Designing a nanobody against curli assembly protein CsgC

The target is curli assembly protein CsgC from Hymenobacter, possibly a single domain of it: MKRVPLVLAALLAQPGGAFVQVPVPPCQARLELTQHDQLLTVAGHCRSTAPAPAHYRYQLLVTRQSRAGRSQNSQGGEFMLLPNQDLVLSQVRVSALAHDEYQAKLLIFDLQGQIVARDSAGQGTAMH

Our starting nanobody, numbered sequentially along its chain, is: EVQLVESGGGLVQAGGSLRLSCVASGIIDGMLFGAWYRQPPGNERDWVATIVRGRISSADSVKGRFTVSRDNAKNTLYLQMNSLEPEDTATYYCWDIFEDIWGQGTLVTVSS

Modelled complex:
Amino acid sequence: MKRVPLVLAALLAQPGGAFVQVPVPPCQARLELTQHDQLLTVAGHCRSTAPAPAHYRYQLLVTRQSRAGRSQNSQGGEFMLLPNQDLVLSQVRVSALAHDEYQAKLLIFDLQGQIVARDSAGQGTAMH
Amino acid sequence: EVQLVESGGGLVQAGGSLRLSCVASGIIDGMLFGAWYRQPPGNERDWVATIVRGRISSADSVKGRFTVSRDNAKNTLYLQMNSLEPEDTATYYCWDIFEDIWGQGTLVTVSS
Repeated sequence: MKRVPLVLAALLAQPGGAFVQVPVPPCQARLELTQHDQLLTVAGHCRSTAPAPAHYRYQLLVTRQSRAGRSQNSQGGEFMLLPNQDLVLSQVRVSALAHDEYQAKLLIFDLQGQIVARDSAGQGTAMH
Repeated sequence: EVQLVESGGGLVQAGGSLRLSCVASGIIDGMLFGAWYRQPPGNERDWVATIVRGRISSADSVKGRFTVSRDNAKNTLYLQMNSLEPEDTATYYCWDIFEDIWGQGTLVTVSS
């Protein structure tokens, strides 16, 4: 698995609403990228770190940059996450041709609409 | 390369209105995943509003007063601010969530 070579692993608190301390996020978002032949599968996961069940929304977004242009595939929805649950939210499959660049984002929102967890990953340029 | 430029900030009296703009340069997906944050003087940056594939959400402190919109043809994200209060004084930043790029900020000062 190739990860984006330049990822500034900033804590979620960078655009913080917390005054003094960064709150523990209620869940962890995780992207899983699997390439088989010329097919890249991007799966979104969310694991609970909260002691009680909660409802969230998610968006899984994958962009592909090719010589012909840029394309976008996305999935989203609502879900309930139980304590200690690790849930697979959905998958996006895209062609993984040579010279294409891919970027993926998984966003988790609370019911108010604030982002509470995210993950990002990319594939393509190794010389960056 | 993608760059974001905010504009529309300035001095306004309490009760007034302002519209902020965030123009994206380069090839982007029309700011489908965009947000506004603000940083009051001497304080941390706070979430204001988010637009995700047309779904708009905002913080309780601005709900009903601030509205986010997008013009895909101009690659521009807007923040319409009505009924401004002195507590809204801050530097306002736009964020392209997908590209993970922030603008430089535009200062809004609300005088009483």

All structures and binding effects here are predictions from modelled interfaces, not measurements.

We begin by changing binder phenylalanine 33 to methionine and valine 52 to serine. Phe33, in CDR1, rests on target Leu61, and Val52, in CDR2, on target Gln59 and Phe109. Following these changes, the complex shows impaired predicted binding. It has no reliable arrangement, and either change could be responsible.

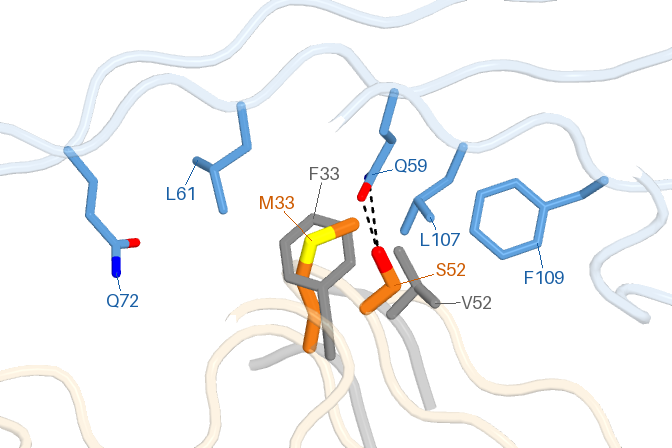
Phenylalanine 33 to methionine and valine 52 to serine near target Gln59, Leu61 and Phe109, with old side chains gray, new ones orange and target residues blue. Each close-up shows one of several predicted models, with close polar atoms joined by dashes; a bond that most other predictions lack is treated as absent in the text.

Round two takes arginine 53 to glycine and isoleucine 97 to leucine. Arg53 grazes target Gln59 and Ser74, while Ile97, in CDR3, sits against target Leu107 and Ile115. This pair is probably looser than the parent sequence, our best design so far. The placement is uncertain, so contacts offer no explanation.

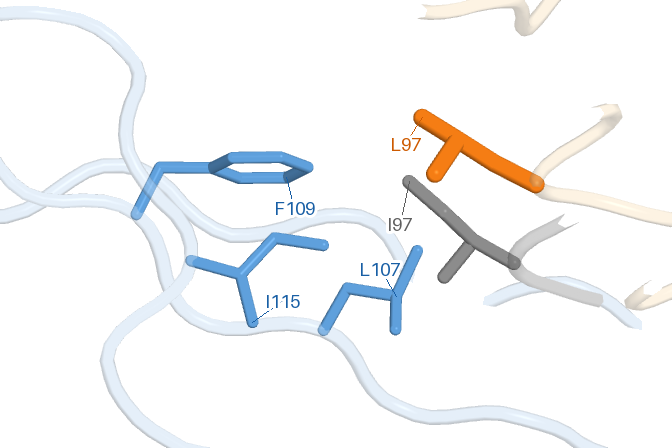
Isoleucine 97 to leucine, with target Leu107, Phe109 and Ile115.

Next is serine 57 to aspartate, where the serine lies against target Gly113. The variant is predicted to bind better, and becomes the parent sequence. Asp57 keeps that contact and forms a salt bridge with the target's Arg57. Charge pairing plausibly helps, although the nanobody also shifts, costing its Glu99 a bridge to target Arg70.

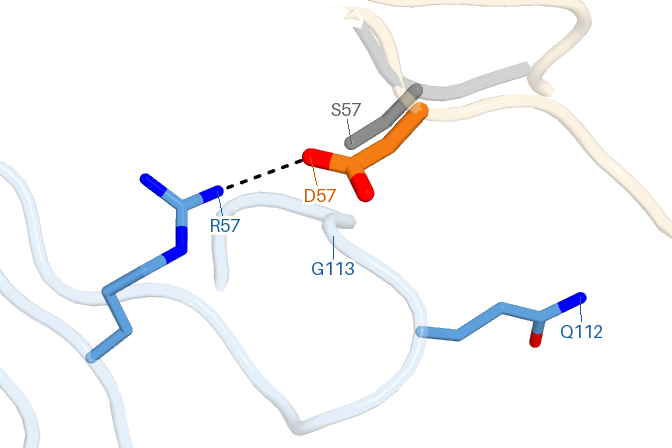
Serine 57 to aspartate, with target Arg57, Gln112 and Gly113.

Round four combines aspartate 29 to arginine with isoleucine 97 to leucine. Asp29 pairs with target Arg70, and Ile97 touches target Leu107 and Ile115. The complex shows weaker predicted binding. In a shifted pose, Leu97 keeps both neighbours, while Arg29 only brushes target Gln72. Positive charge may be unwelcome near Arg70, but the effects are entangled.

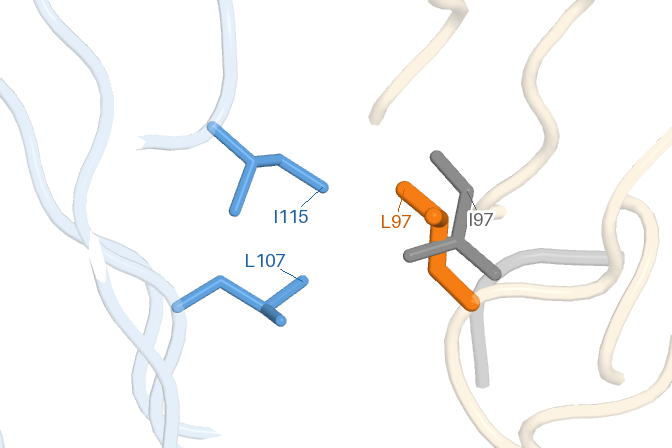
Isoleucine 97 to leucine, with target Leu107 and Ile115.

Now we change leucine 32 to lysine and tryptophan 95 to phenylalanine. Leu32 skims target Gln72, and Trp95 leans on target Arg118. We expect a looser complex than with the parent sequence. Lys32 gains a hydrogen bond to Gln72 and Phe95 still meets Arg118, so lost nonpolar surface may outweigh the new bond.

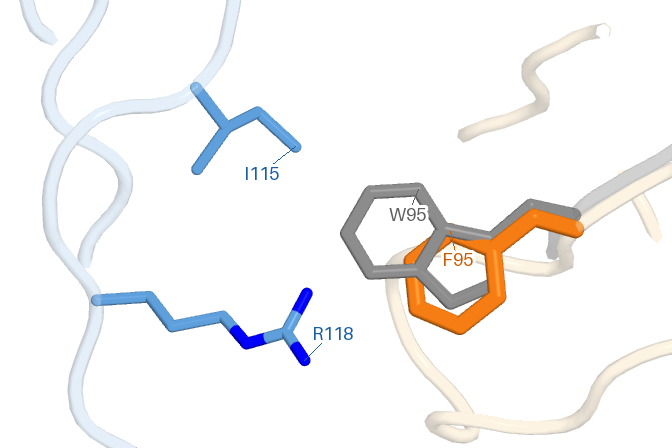
Tryptophan 95 to phenylalanine, with target Ile115 and Arg118.

Round six changes isoleucine 97 to tyrosine, against target Leu107 and Ile115. This variant probably binds far worse. No dependable pose emerges, suggesting that a bulky ring with a polar tip fits this aliphatic patch poorly.

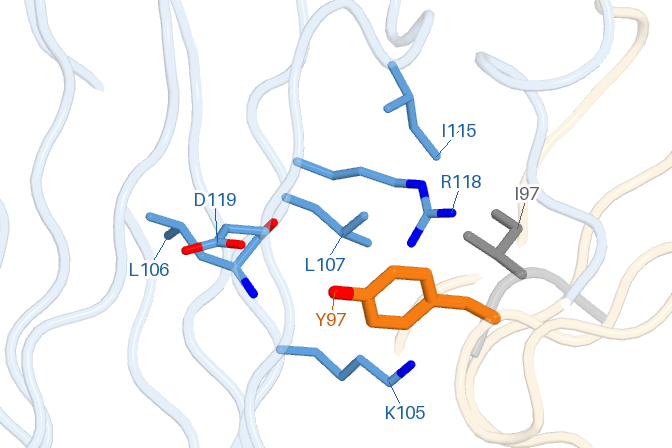
Isoleucine 97 to tyrosine, with target Lys105, Leu107, Ile115 and Arg118.

We turn to isoleucine 28 to valine and valine 52 to glutamate. Ile28 has no consistent target partner, while Val52 covers target Gln59 and Phe109. Predicted binding is greatly impaired, and the pose is unresolved. Burying a charge against Phe109 is the likelier cost, though it isn't tested alone.

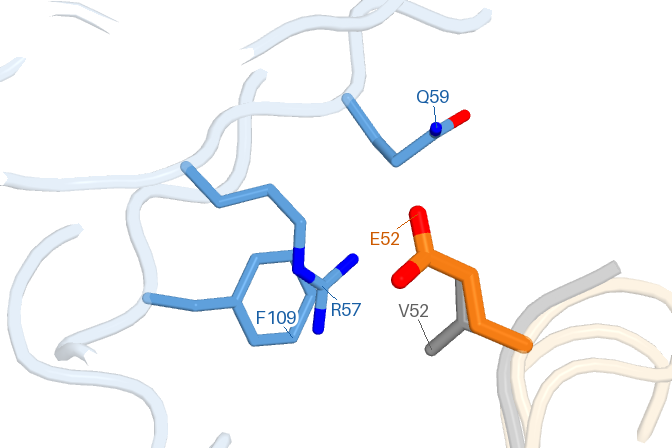
Valine 52 to glutamate, overlaid on the earlier design's pose, with target Arg57, Gln59 and Phe109.

Round eight pairs phenylalanine 33 to asparagine with isoleucine 97 to tryptophan. Phe33 contacts target Gln59, Leu61 and Leu107, and Ile97 meets target Leu107 and Ile115. The pair is probably much looser than the parent sequence. We get no trustworthy placement. Tryptophan may crowd the site, as suspected for tyrosine, and the polar asparagine could contribute.

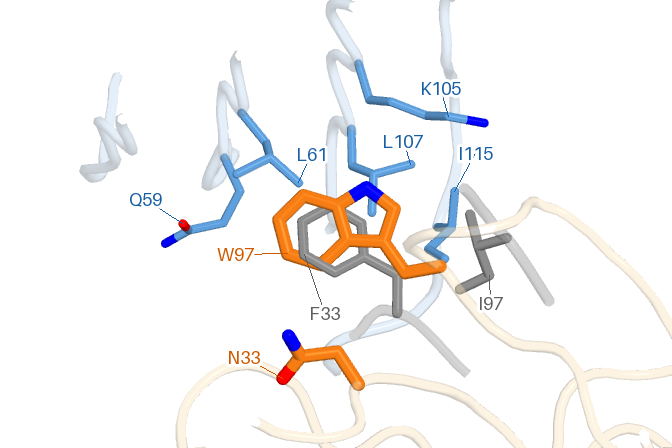
Isoleucine 97 to tryptophan and phenylalanine 33 to asparagine, with target Leu61, Leu107 and Ile115.

Then comes aspartate 29 to glutamate, at the salt bridge to target Arg70. The variant probably binds about equally, and the parent sequence stays. The nanobody shifts, Glu29 merely grazes Arg70, and binder Phe98 reaches target Thr63. The bridge appears dispensable.

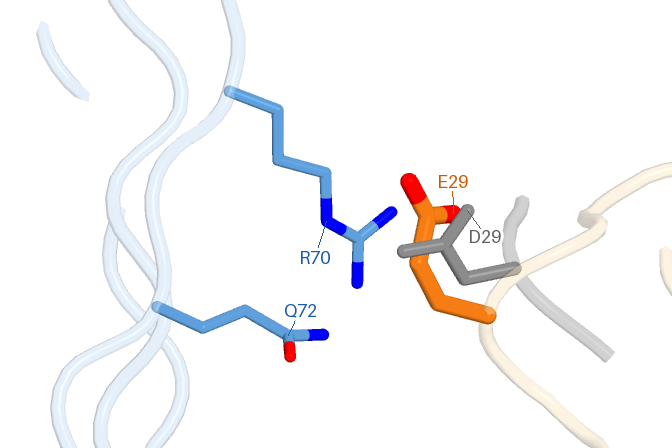
Aspartate 29 to glutamate, with target Arg70 and Gln72.

Round ten brings aspartate 29 to phenylalanine, arginine 53 to lysine and serine 58 to tyrosine. Asp29 pairs with target Arg70, Arg53 hydrogen-bonds to target Ser74, and Ser58 brushes target Gln112. The complex shows improved predicted binding, and we carry all three forward. Lys53 keeps the hydrogen bond, Tyr58 remains peripheral, and Phe29 finds no regular partner. A shift again brings Phe98 onto Thr63, but these contacts don't explain the gain.

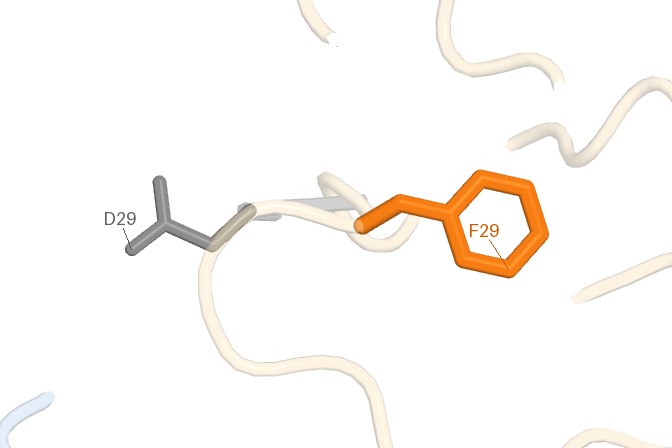
Aspartate 29 to phenylalanine, with the old binder overlaid on the new pose and no target residue close enough to draw.

Next we change lysine 53 to tyrosine and aspartate 57 to glutamine. Lys53 hydrogen-bonds to target Ser74, while Asp57 pairs with target Arg57 and adjoins target Gln112 and Gly113. This is probably far looser than the parent sequence. The binding mode is unclear, and losing either charge, or adding bulk, could be the cause.

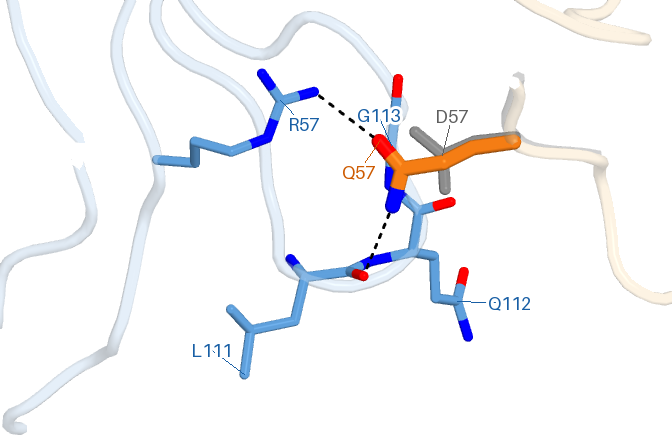
Aspartate 57 to glutamine, with target Arg57, Gln112 and Gly113.

Round twelve takes phenylalanine 33 to alanine and isoleucine 97 to leucine. Phe33 lies across target Gln59, Leu61 and Leu107, and Ile97 against target Leu107 and Ile115. The variant is predicted to bind far better, and becomes the parent sequence. Ala33 makes only light contact. Leu97 stays on Leu107 and takes over from Phe98 a backbone hydrogen bond to target Lys105. Binder Thr50 reaches target Phe109, Lys53 meets Leu61, and Asp100 pairs with Lys105, although hydrogen bonds to target Ser74 and Gln112 disappear.

Removing the ring may let the neighbouring residues settle closer. Leu97 also appeared in two losing pairs, so its value may depend on context, and neither change earns the credit alone.

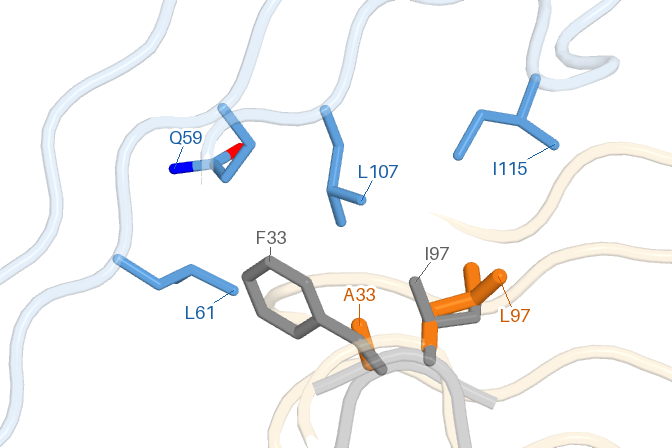
Isoleucine 97 to leucine and phenylalanine 33 to alanine, with target Gln59, Leu61, Leu107 and Ile115.

Now we try leucine 32 to phenylalanine, alanine 33 to glycine and aspartate 57 to leucine. Leu32 skims target Leu61, Thr63 and Gln72, and Ala33 skims target Leu61 and Leu107. Asp57 lies against target Gln112 and Gly113, now without its salt bridge. Predicted binding falls sharply. With no credible pose, we cannot separate added bulk, extra flexibility and lost charge.

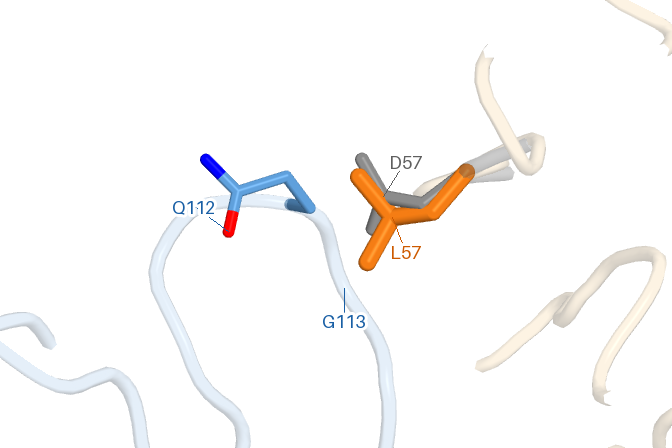
Aspartate 57 to leucine, overlaid on the earlier design's pose, with target Gln112 and Gly113.

Round fourteen changes leucine 32 to aspartate, lysine 53 to valine and arginine 55 to proline. Leu32 grazes target Leu61, Thr63 and Gln72, Lys53 spans target Gln59, Leu61 and Ser74, and Arg55 touches target Arg57 despite their like charges. The trio is probably much looser than the parent sequence. Its placement is uncertain. Any relief from repulsion may be outweighed by lost packing or a distorted CDR2.

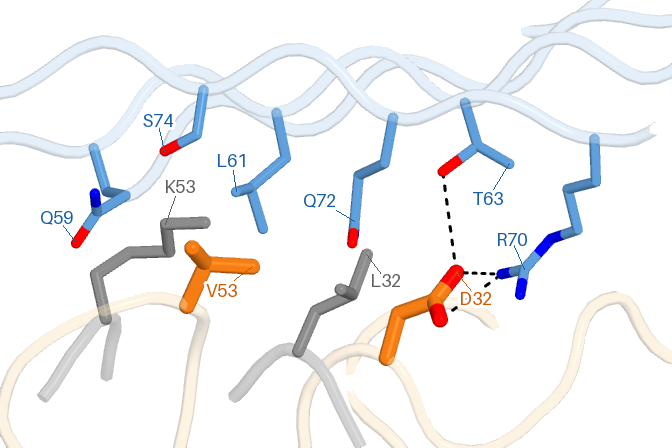
Lysine 53 to valine and leucine 32 to aspartate, with target Gln59, Leu61, Thr63, Gln72 and Ser74.

We move to isoleucine 28 to leucine and aspartate 100 to threonine. Ile28 now rests on target Arg70 and makes a backbone hydrogen bond to it, while Asp100 bridges target Lys105 and Arg118. The variant probably binds far worse. No convincing complex forms in the model. Threonine cannot make those salt bridges, a plausible but unisolated cause.

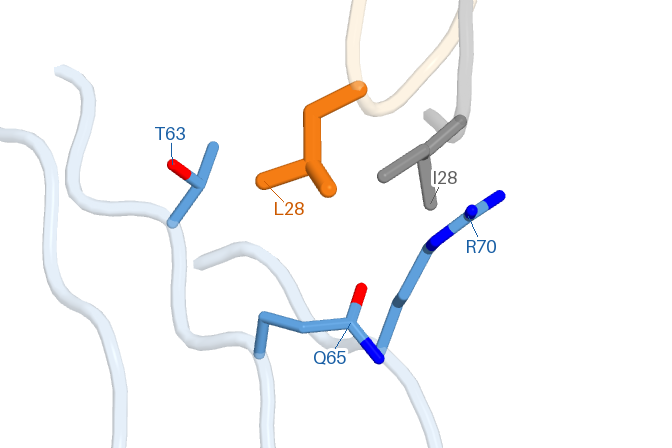
Isoleucine 28 to leucine, with target Thr63, Gln65 and Arg70.

Round sixteen is aspartate 57 to proline, beside target Gln112 and Gly113. The complex shows severely impaired predicted binding. Pro57 keeps only Gly113. Despite some new CDR3 contacts, binder Lys53 leaves target Gln59 and Leu61, and Asp100 loses target Lys105. Proline may reshape CDR2, besides removing a charge that suits this basic surface.

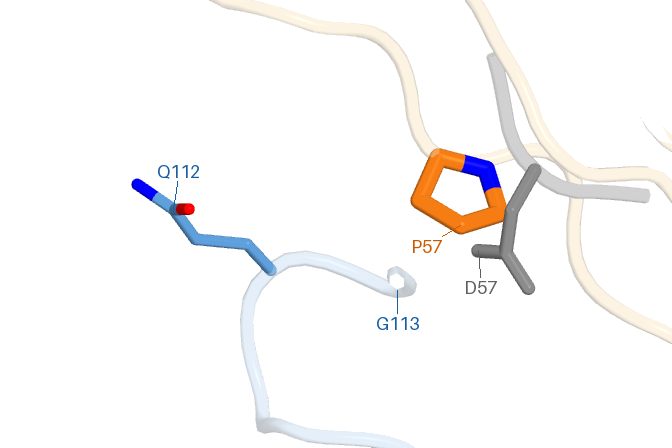
Aspartate 57 to proline, with target Gln112 and Gly113.

Next come leucine 32 to threonine and phenylalanine 98 to asparagine. Leu32 brushes target Leu61, Thr63 and Gln72, while Phe98 covers target Leu61, Thr63, Gln103 and Lys105. We expect a far looser complex than with the parent sequence. The pose is unreliable. A small amide is unlikely to replace that broad ring, though Thr32 may share the blame.

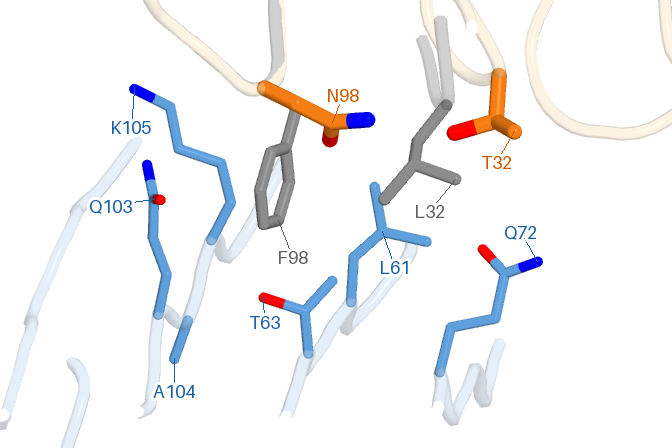
Phenylalanine 98 to asparagine and leucine 32 to threonine, overlaid on the earlier design's pose, with target Leu61, Thr63, Gln103 and Lys105.

Round eighteen changes leucine 32 to phenylalanine alone, at its light contact with target Leu61, Thr63 and Gln72. The variant probably binds far worse. Phe32 holds no lasting contact, and the nanobody shifts. Binder Lys53 regains its hydrogen bond to target Ser74 but leaves Gln59, and Thr50 leaves target Phe109. Leucine may matter by supporting the shape of CDR1.

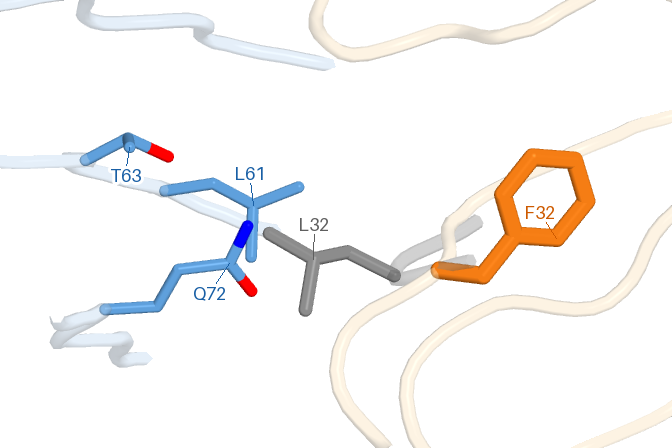
Leucine 32 to phenylalanine, with target Leu61, Thr63 and Gln72.

The best design is therefore that of round twelve, carrying Phe29, Ala33, Lys53, Asp57, Tyr58 and Leu97. It has a confidently modelled interface and is predicted to bind far better than the start: EVQLVESGGGLVQAGGSLRLSCVASGIIFGMLAGAWYRQPPGNERDWVATIVKGRIDYADSVKGRFTVSRDNAKNTLYLQMNSLEPEDTATYYCWDLFEDIWGQGTLVTVSS

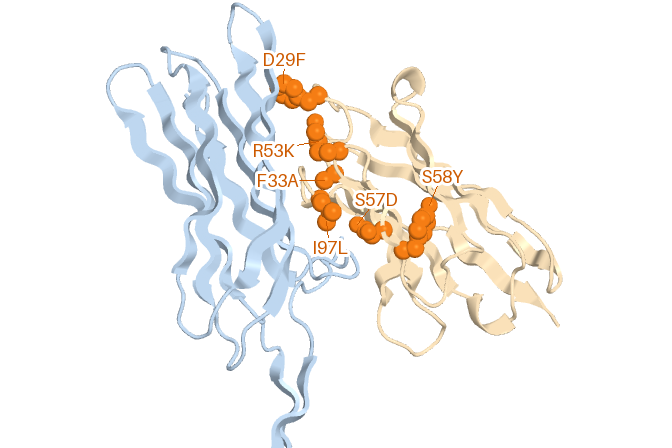
The whole final complex, with the target pale blue, the binder pale orange and side chains that differ from the start as orange spheres.

So what does this target want? The predictions favor nonpolar cover over its exposed strands: an aliphatic binder residue at 97 against target Leu107, aromatic Phe98 across Leu61, Thr63, Gln103 and Lys105, and compact Val52 with Thr50 on Phe109. Binder Trp95 meets target Ile115 and Arg118, Trp47 lines the loop from Gln112 to Gln114, and Ile28 and Phe29 rest on Arg70.

They also favor acidic binder residues, with Asp100 between target Lys105 and Arg118, and aspartate at 57 even without a lasting salt bridge. Small Ala33 does well together with Leu97, and long Lys53 reaches across target Gln59, Leu61 and Ser74.

They disfavor aromatic rings at binder position 97, proline at 57 and phenylalanine at 32, where every replacement of leucine appears in a losing design. Polar replacements at 52 and 98 also look risky, though we see them only alongside other changes.